Q: The target is a family I36 peptidase inhibitor from Barrientosiimonas, possibly just one domain of it.

Target sequence: MKIKTVRRTAAAAAVVGAAATGIALAPGAKADSSFTGPNGYISSSCSGSLINSGRLYSSNGTRHSTAQWRLYYSSSNGGTNCLVLNDNIWGSHDMTAAIRYAYNYNDGAKDSGVFANYAGASNLKNAAGRCIGITVSLTEHDGTVYSYNRESFHCG

Starting 68-residue minibinder: QSDEEEQKEFQKLTKEDTKEFEKKFGPQPKGKSMAEVYKAMSPEQKKAYDKMYKKFEKIMEKVYKKYQ

How does the binder sit?

A: Its first helix runs past the target's Arg70, Tyr72 and Asn88. Side chains from all three helices and a loop surround target Trp90, while helix 3 also reaches target Glu140, Thr66 and Arg55. All structures and binding effects here are computed by a model, not measured.

Q: In the first trial, how does F10Y+Q28W affect the binder's recognition of the target?

A: Predicted recognition improves. In helix 1, Tyr10 keeps phenylalanine's contact with target Asn88 and adds a hydrogen bond to its backbone. In the loop, Trp28 still lies against target Trp90 and Gly91 but also hydrogen-bonds to Ser92. The pose shifts, and neither mutation can be credited alone. Both carry forward in the current lead.

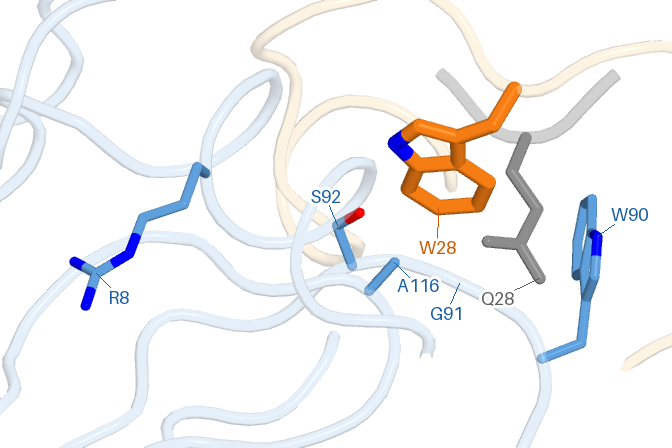
Q28W near target Trp90, Gly91 and Ser92, with the old side chain gray, the new one orange and target residues blue. Throughout, dashed lines are the polar contacts of just the one model drawn; the discussion ignores those that don't recur across predictions.

Q: Does Y49R+E61L render the binder less effective?

A: No, it is predicted to be about equally effective. In helix 3, Arg49 trades tyrosine's contact with target Trp90 for a salt bridge to Glu140 and a hydrogen bond to His141. Leu61 forfeits glutamate's salt bridges to target Arg55 and Arg63. Gains and losses may cancel in the shifted pose, and the current lead stays.

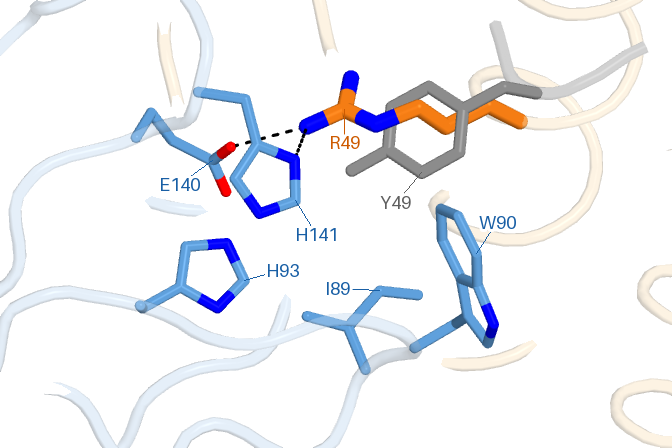
Y49R near target Trp90, Glu140 and His141.

Q: Is K30E enhancing, neutral or detrimental for affinity?

A: Detrimental, in the prediction. Neither lysine nor glutamate at this binder loop position touches the target consistently, so contacts don't explain the result.

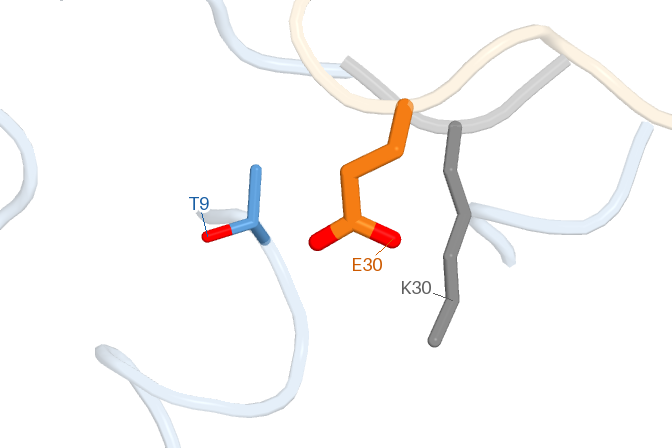
K30E near target Thr9.

Q: Does S33L+M60T reduce binding?

A: Yes, predicted binding falls sharply, and the binder has no reliable placement. Its loop residue Ser33 only grazes the target, whereas Met60 in helix 3 rests against target Thr66 and Asn88. Short, branched threonine may fail to reach them, but the bulkier Leu33 could also be responsible.

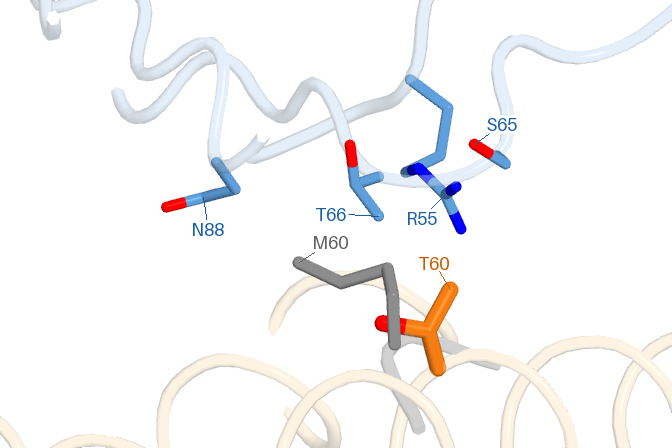
M60T near target Arg55, Thr66 and Asn88.

Q: Can you tell me whether E22W+Y64T improves or worsens binding?

A: It worsens predicted binding. Trp22 in helix 1 touches target Trp90, as glutamate already does. In helix 3, Tyr64 lies against target Arg55 and Gln68, while threonine hardly reaches Arg55. Losing the ring's broad surface is a plausible cause, though the two mutations aren't separated.

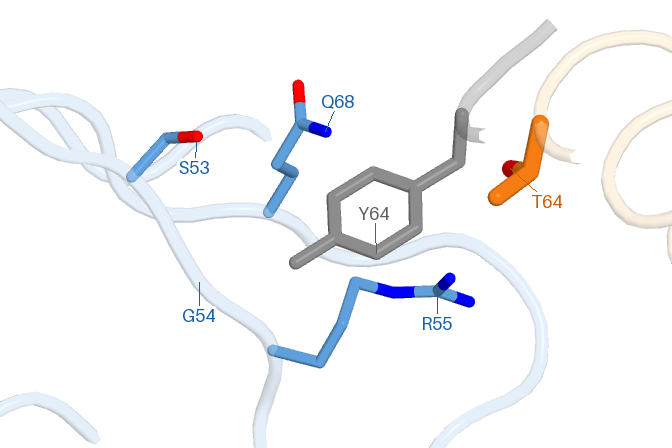
Y64T near target Arg55 and Gln68.

Q: What does M60F do to recognition?

A: Recognition is predicted to improve. The binder's Phe60 retains methionine's contacts with target Thr66 and Asn88 and extends to Arg55 and Gln68. A flat ring can lie against arginine and amide side chains, so it probably covers this polar patch more fully. M60F joins the current lead.

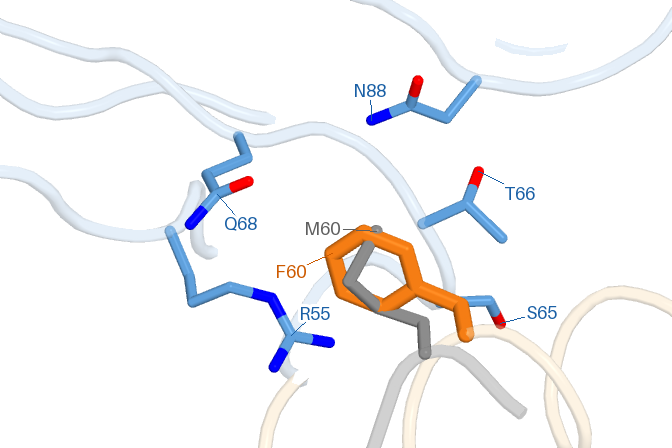
M60F near target Arg55, Thr66, Gln68 and Asn88.

Q: Does T14A make the binder less effective?

A: Yes, it is expected to bind less well. Neither residue at this helix 1 position has a lasting target contact. Binder Thr18 takes over from Glu22 in touching target Trp90, but that small rearrangement offers no clear explanation.

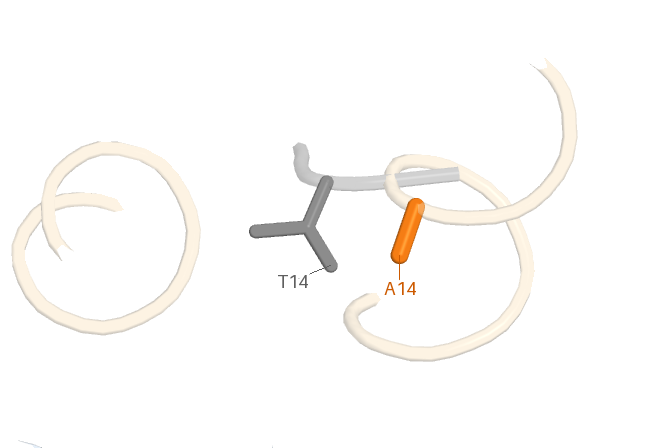
T14A, with no target residue close enough to be drawn.

Q: How would you classify M34F+F60M: enhancing, neutral or detrimental?

A: Strongly detrimental in the model, with no dependable pose. In helix 2, Met34 nestles among target Trp90, His93 and His141 and forms a backbone-to-backbone hydrogen bond with Ser92. F60M merely restores the previous lead, which docks well, so the collapse points to M34F. A rigid ring probably fits poorly where flexible methionine sits.

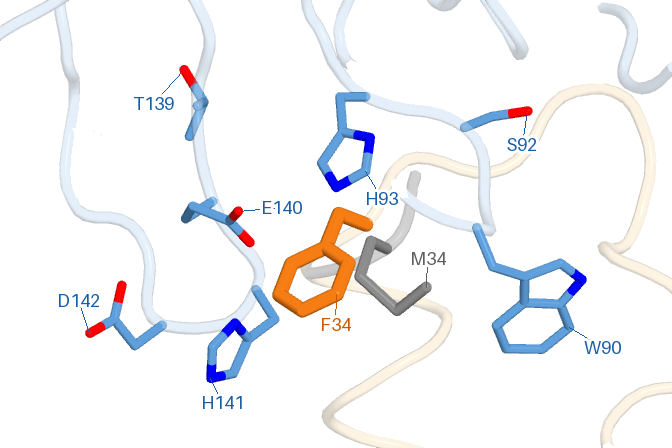
M34F near target Trp90, His93 and His141, with the variant laid onto the earlier design's pose.

Q: Does E6I weaken binding?

A: Yes, it reduces predicted binding. Glu6 in helix 1 forms a salt bridge with target Arg70, whereas isoleucine only brushes Gln68. Binder Gln7 also loses its hydrogen bond to that arginine. New contacts appear at the helix tip but apparently don't replace the charge pairing.

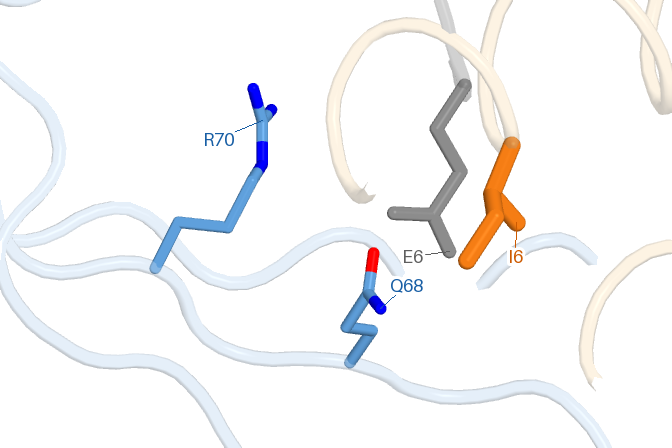
E6I near target Gln68 and Arg70.

Q: Does F60E improve or worsen binding?

A: It worsens predicted binding greatly. The ring's contacts give way to glancing ones with target Arg55, Ser65 and Thr66. The pose shifts, and binder Tyr10 loses its hydrogen bond to target Asn88. Despite the nearby arginine, this site seems to need a broad side chain more than a negative charge.

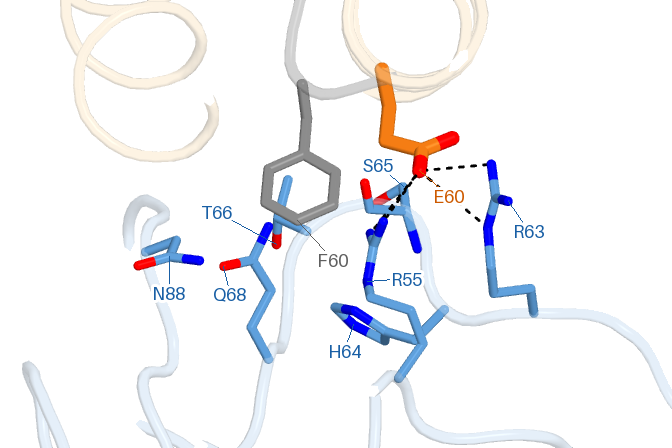
F60E near target Arg55, Ser65, Thr66 and Asn88.

Q: Could you help me understand the effect of Y38P+F60L on recognition?

A: Predicted recognition suffers badly, and the model cannot place the binder with confidence. Proline removes the Tyr38 ring that meets target His141 and may distort helix 2. Leucine offers less surface than Phe60 to the patch around target Thr66. Either or both could be at fault.

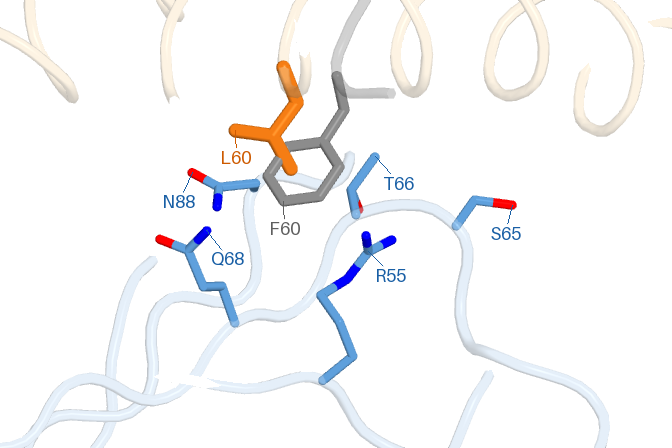
F60L near target Arg55, Thr66, Gln68 and Asn88.

Q: Does M34L+F60S render the binder less effective?

A: Yes, far less in the prediction, again without a trustworthy pose. Branched leucine may not fit methionine's niche beside target His93 and His141, and serine is probably too small to span target Arg55 and Asn88 as Phe60 does. Their separate effects are unknown.

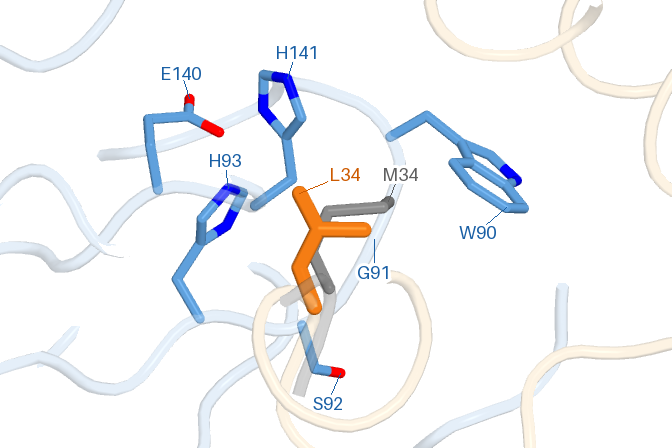
M34L near target Trp90, Ser92, His93 and His141.

Q: Is D3S+Y38V enhancing, neutral or detrimental?

A: Its computed effect is strongly detrimental. In helix 1, Ser3 keeps aspartate's hydrogen bond to target Tyr72 but exchanges contact with Leu50 for Arg70. Val38 still touches target His141. However, the pose shifts, and binder Met34 loses its contact with target Trp90 and its backbone bond to Ser92. The smaller valine may support helix 2 poorly, though D3S could contribute.

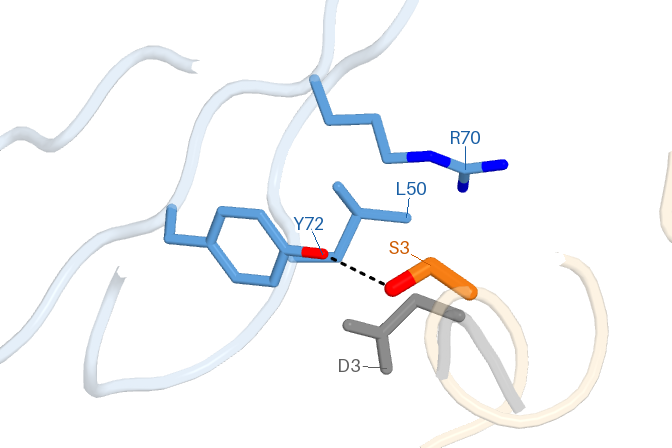
D3S near target Leu50, Arg70 and Tyr72.

Q: Does D3W reduce binding?

A: Yes, the model predicts a reduction. The binder's Trp3 lies against target Arg70 and Asn86, abandoning aspartate's contact with Leu50 and hydrogen bond to Tyr72. The pose moves, and binder Gln7 and Trp28 lose hydrogen bonds too. The large ring seems to displace a useful polar arrangement.

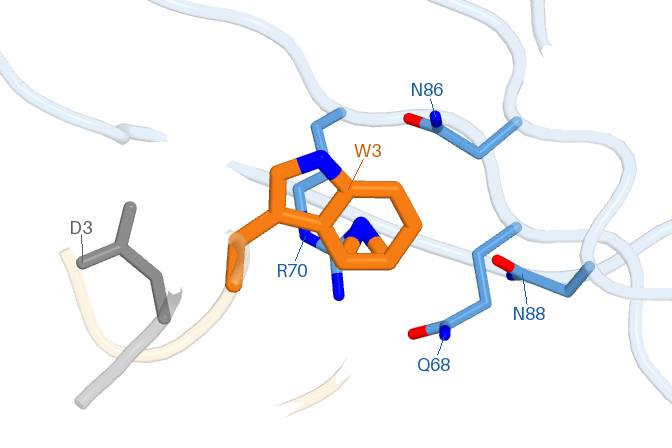
D3W near target Arg70 and Asn86, with the old binder laid onto the new pose.

Q: Can you tell me whether Y10F+G31Y improves or worsens binding?

A: It is predicted to worsen it. Phe10 still touches target Asn88 but lacks the hydroxyl that bonds to its backbone. Tyr31 gains contact with target Thr9, while replacing a glycine that may give the binder's loop useful flexibility. Either could account for the decline.

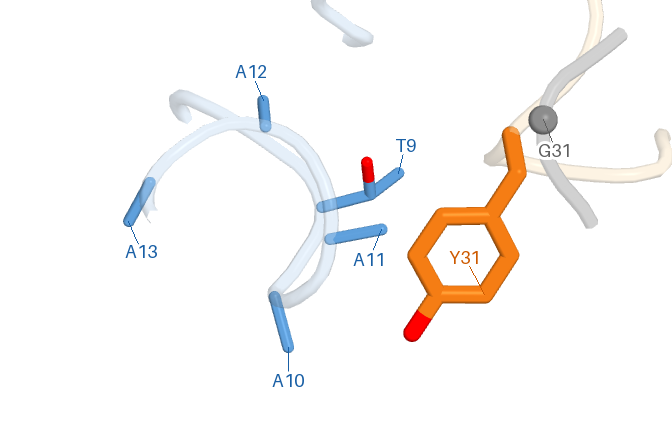
G31Y near target Thr9, Ala10, Ala11 and Ala12.

Q: How does T18E+W28Y affect recognition?

A: Predicted recognition improves greatly. In helix 1, the longer Glu18 lies against target Trp90, which threonine scarcely reaches. Tyr28 retains tryptophan's contacts with target Trp90, Gly91 and Ser92, now hydrogen-bonding to the Ser92 backbone. Binder Glu22 also regains a hydrogen bond to target Trp90. A snugger fit around that residue may explain the gain, and both mutations enter the current lead.

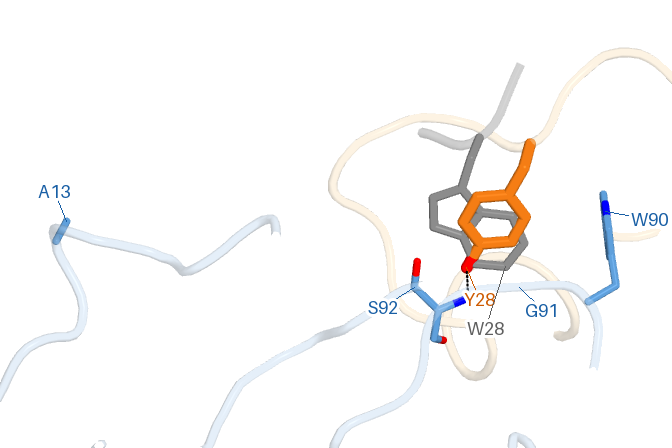
W28Y near target Trp90, Gly91 and Ser92.

Q: Does E18I+F56Y make the binder less effective?

A: Yes, it is expected to be less effective. Ile18 still touches target Trp90, and Tyr56 in helix 3 meets target Ile89 just as phenylalanine does. The lost charge or added hydroxyl might matter, but the contacts don't settle it.

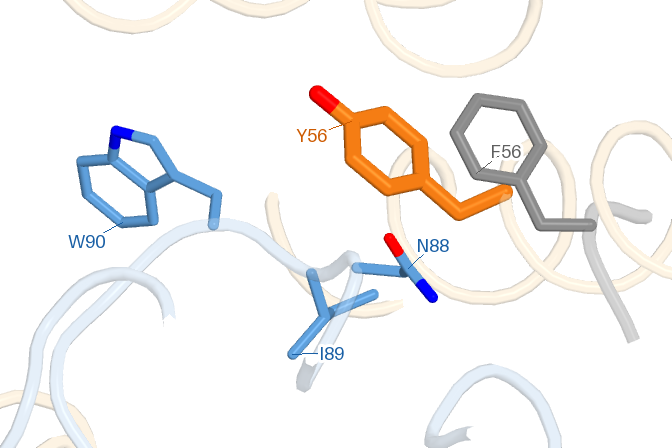
F56Y near target Asn88, Ile89 and Trp90.

Q: Would you class Y28V as enhancing, neutral or detrimental?

A: Roughly neutral for predicted affinity. The binder's Val28 keeps contact with target Trp90 and Gly91 but loses Ser92, hydrogen bond included. Binder Pro29 and Met34 gain contacts with the same target loop, perhaps compensating. A ring here appears dispensable, though the current lead keeps Tyr28.

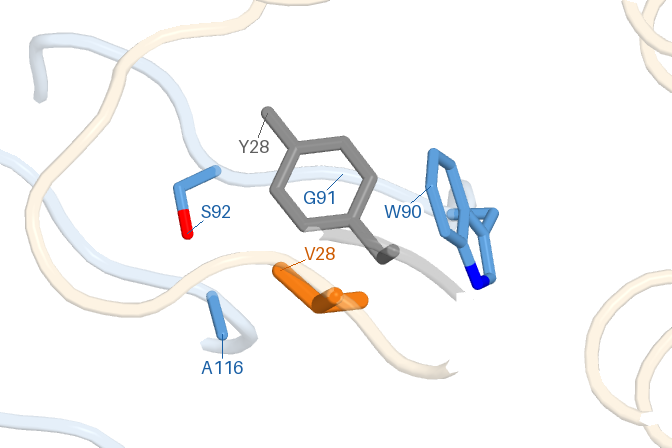
Y28V near target Trp90, Gly91 and Ser92.

Q: Which design comes out best overall?

A: The one carrying F10Y+T18E+Q28Y+M60F relative to the start. It is predicted to bind far better, with a confidently modelled interface.

Final sequence: QSDEEEQKEYQKLTKEDEKEFEKKFGPYPKGKSMAEVYKAMSPEQKKAYDKMYKKFEKIFEKVYKKYQ

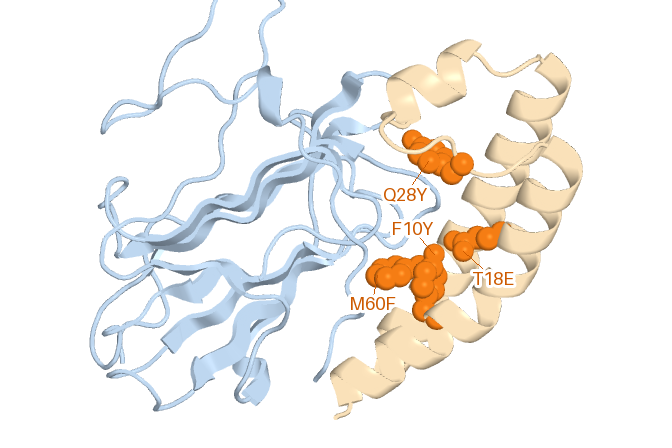
The final complex, with the target pale blue, the binder pale orange and side chains that differ from the start as orange spheres.

Q: What does this target want from a binder?

A: The predictions favor a close fit around target Trp90, supplied by binder Glu18, Phe21, Glu22, Tyr28, Met34, Tyr49 and Met52. Flexible Met34 appears especially important, reaching target His93 and His141 with binder Tyr38 alongside. Position 28 tolerates valine as well as tyrosine.

On helix 3, they favor phenylalanine at 60 to cover target Arg55, Thr66, Gln68 and Asn88, probably helped by binder Tyr64. On helix 1, they favor polar partners: Asp3 for target Tyr72, acidic Glu6 for target Arg70 and, less certainly, Tyr10 for the backbone of target Asn88.

They argue against a ring at binder position 34, glutamate at 60, tryptophan at 3 and isoleucine at 6. Replacing Tyr38 or Tyr64 with something smaller also looks risky, though that evidence comes from paired mutations. Even binder Thr14 and Lys30 are best left alone, since changing either lowers predicted binding without any steady target contact to explain it.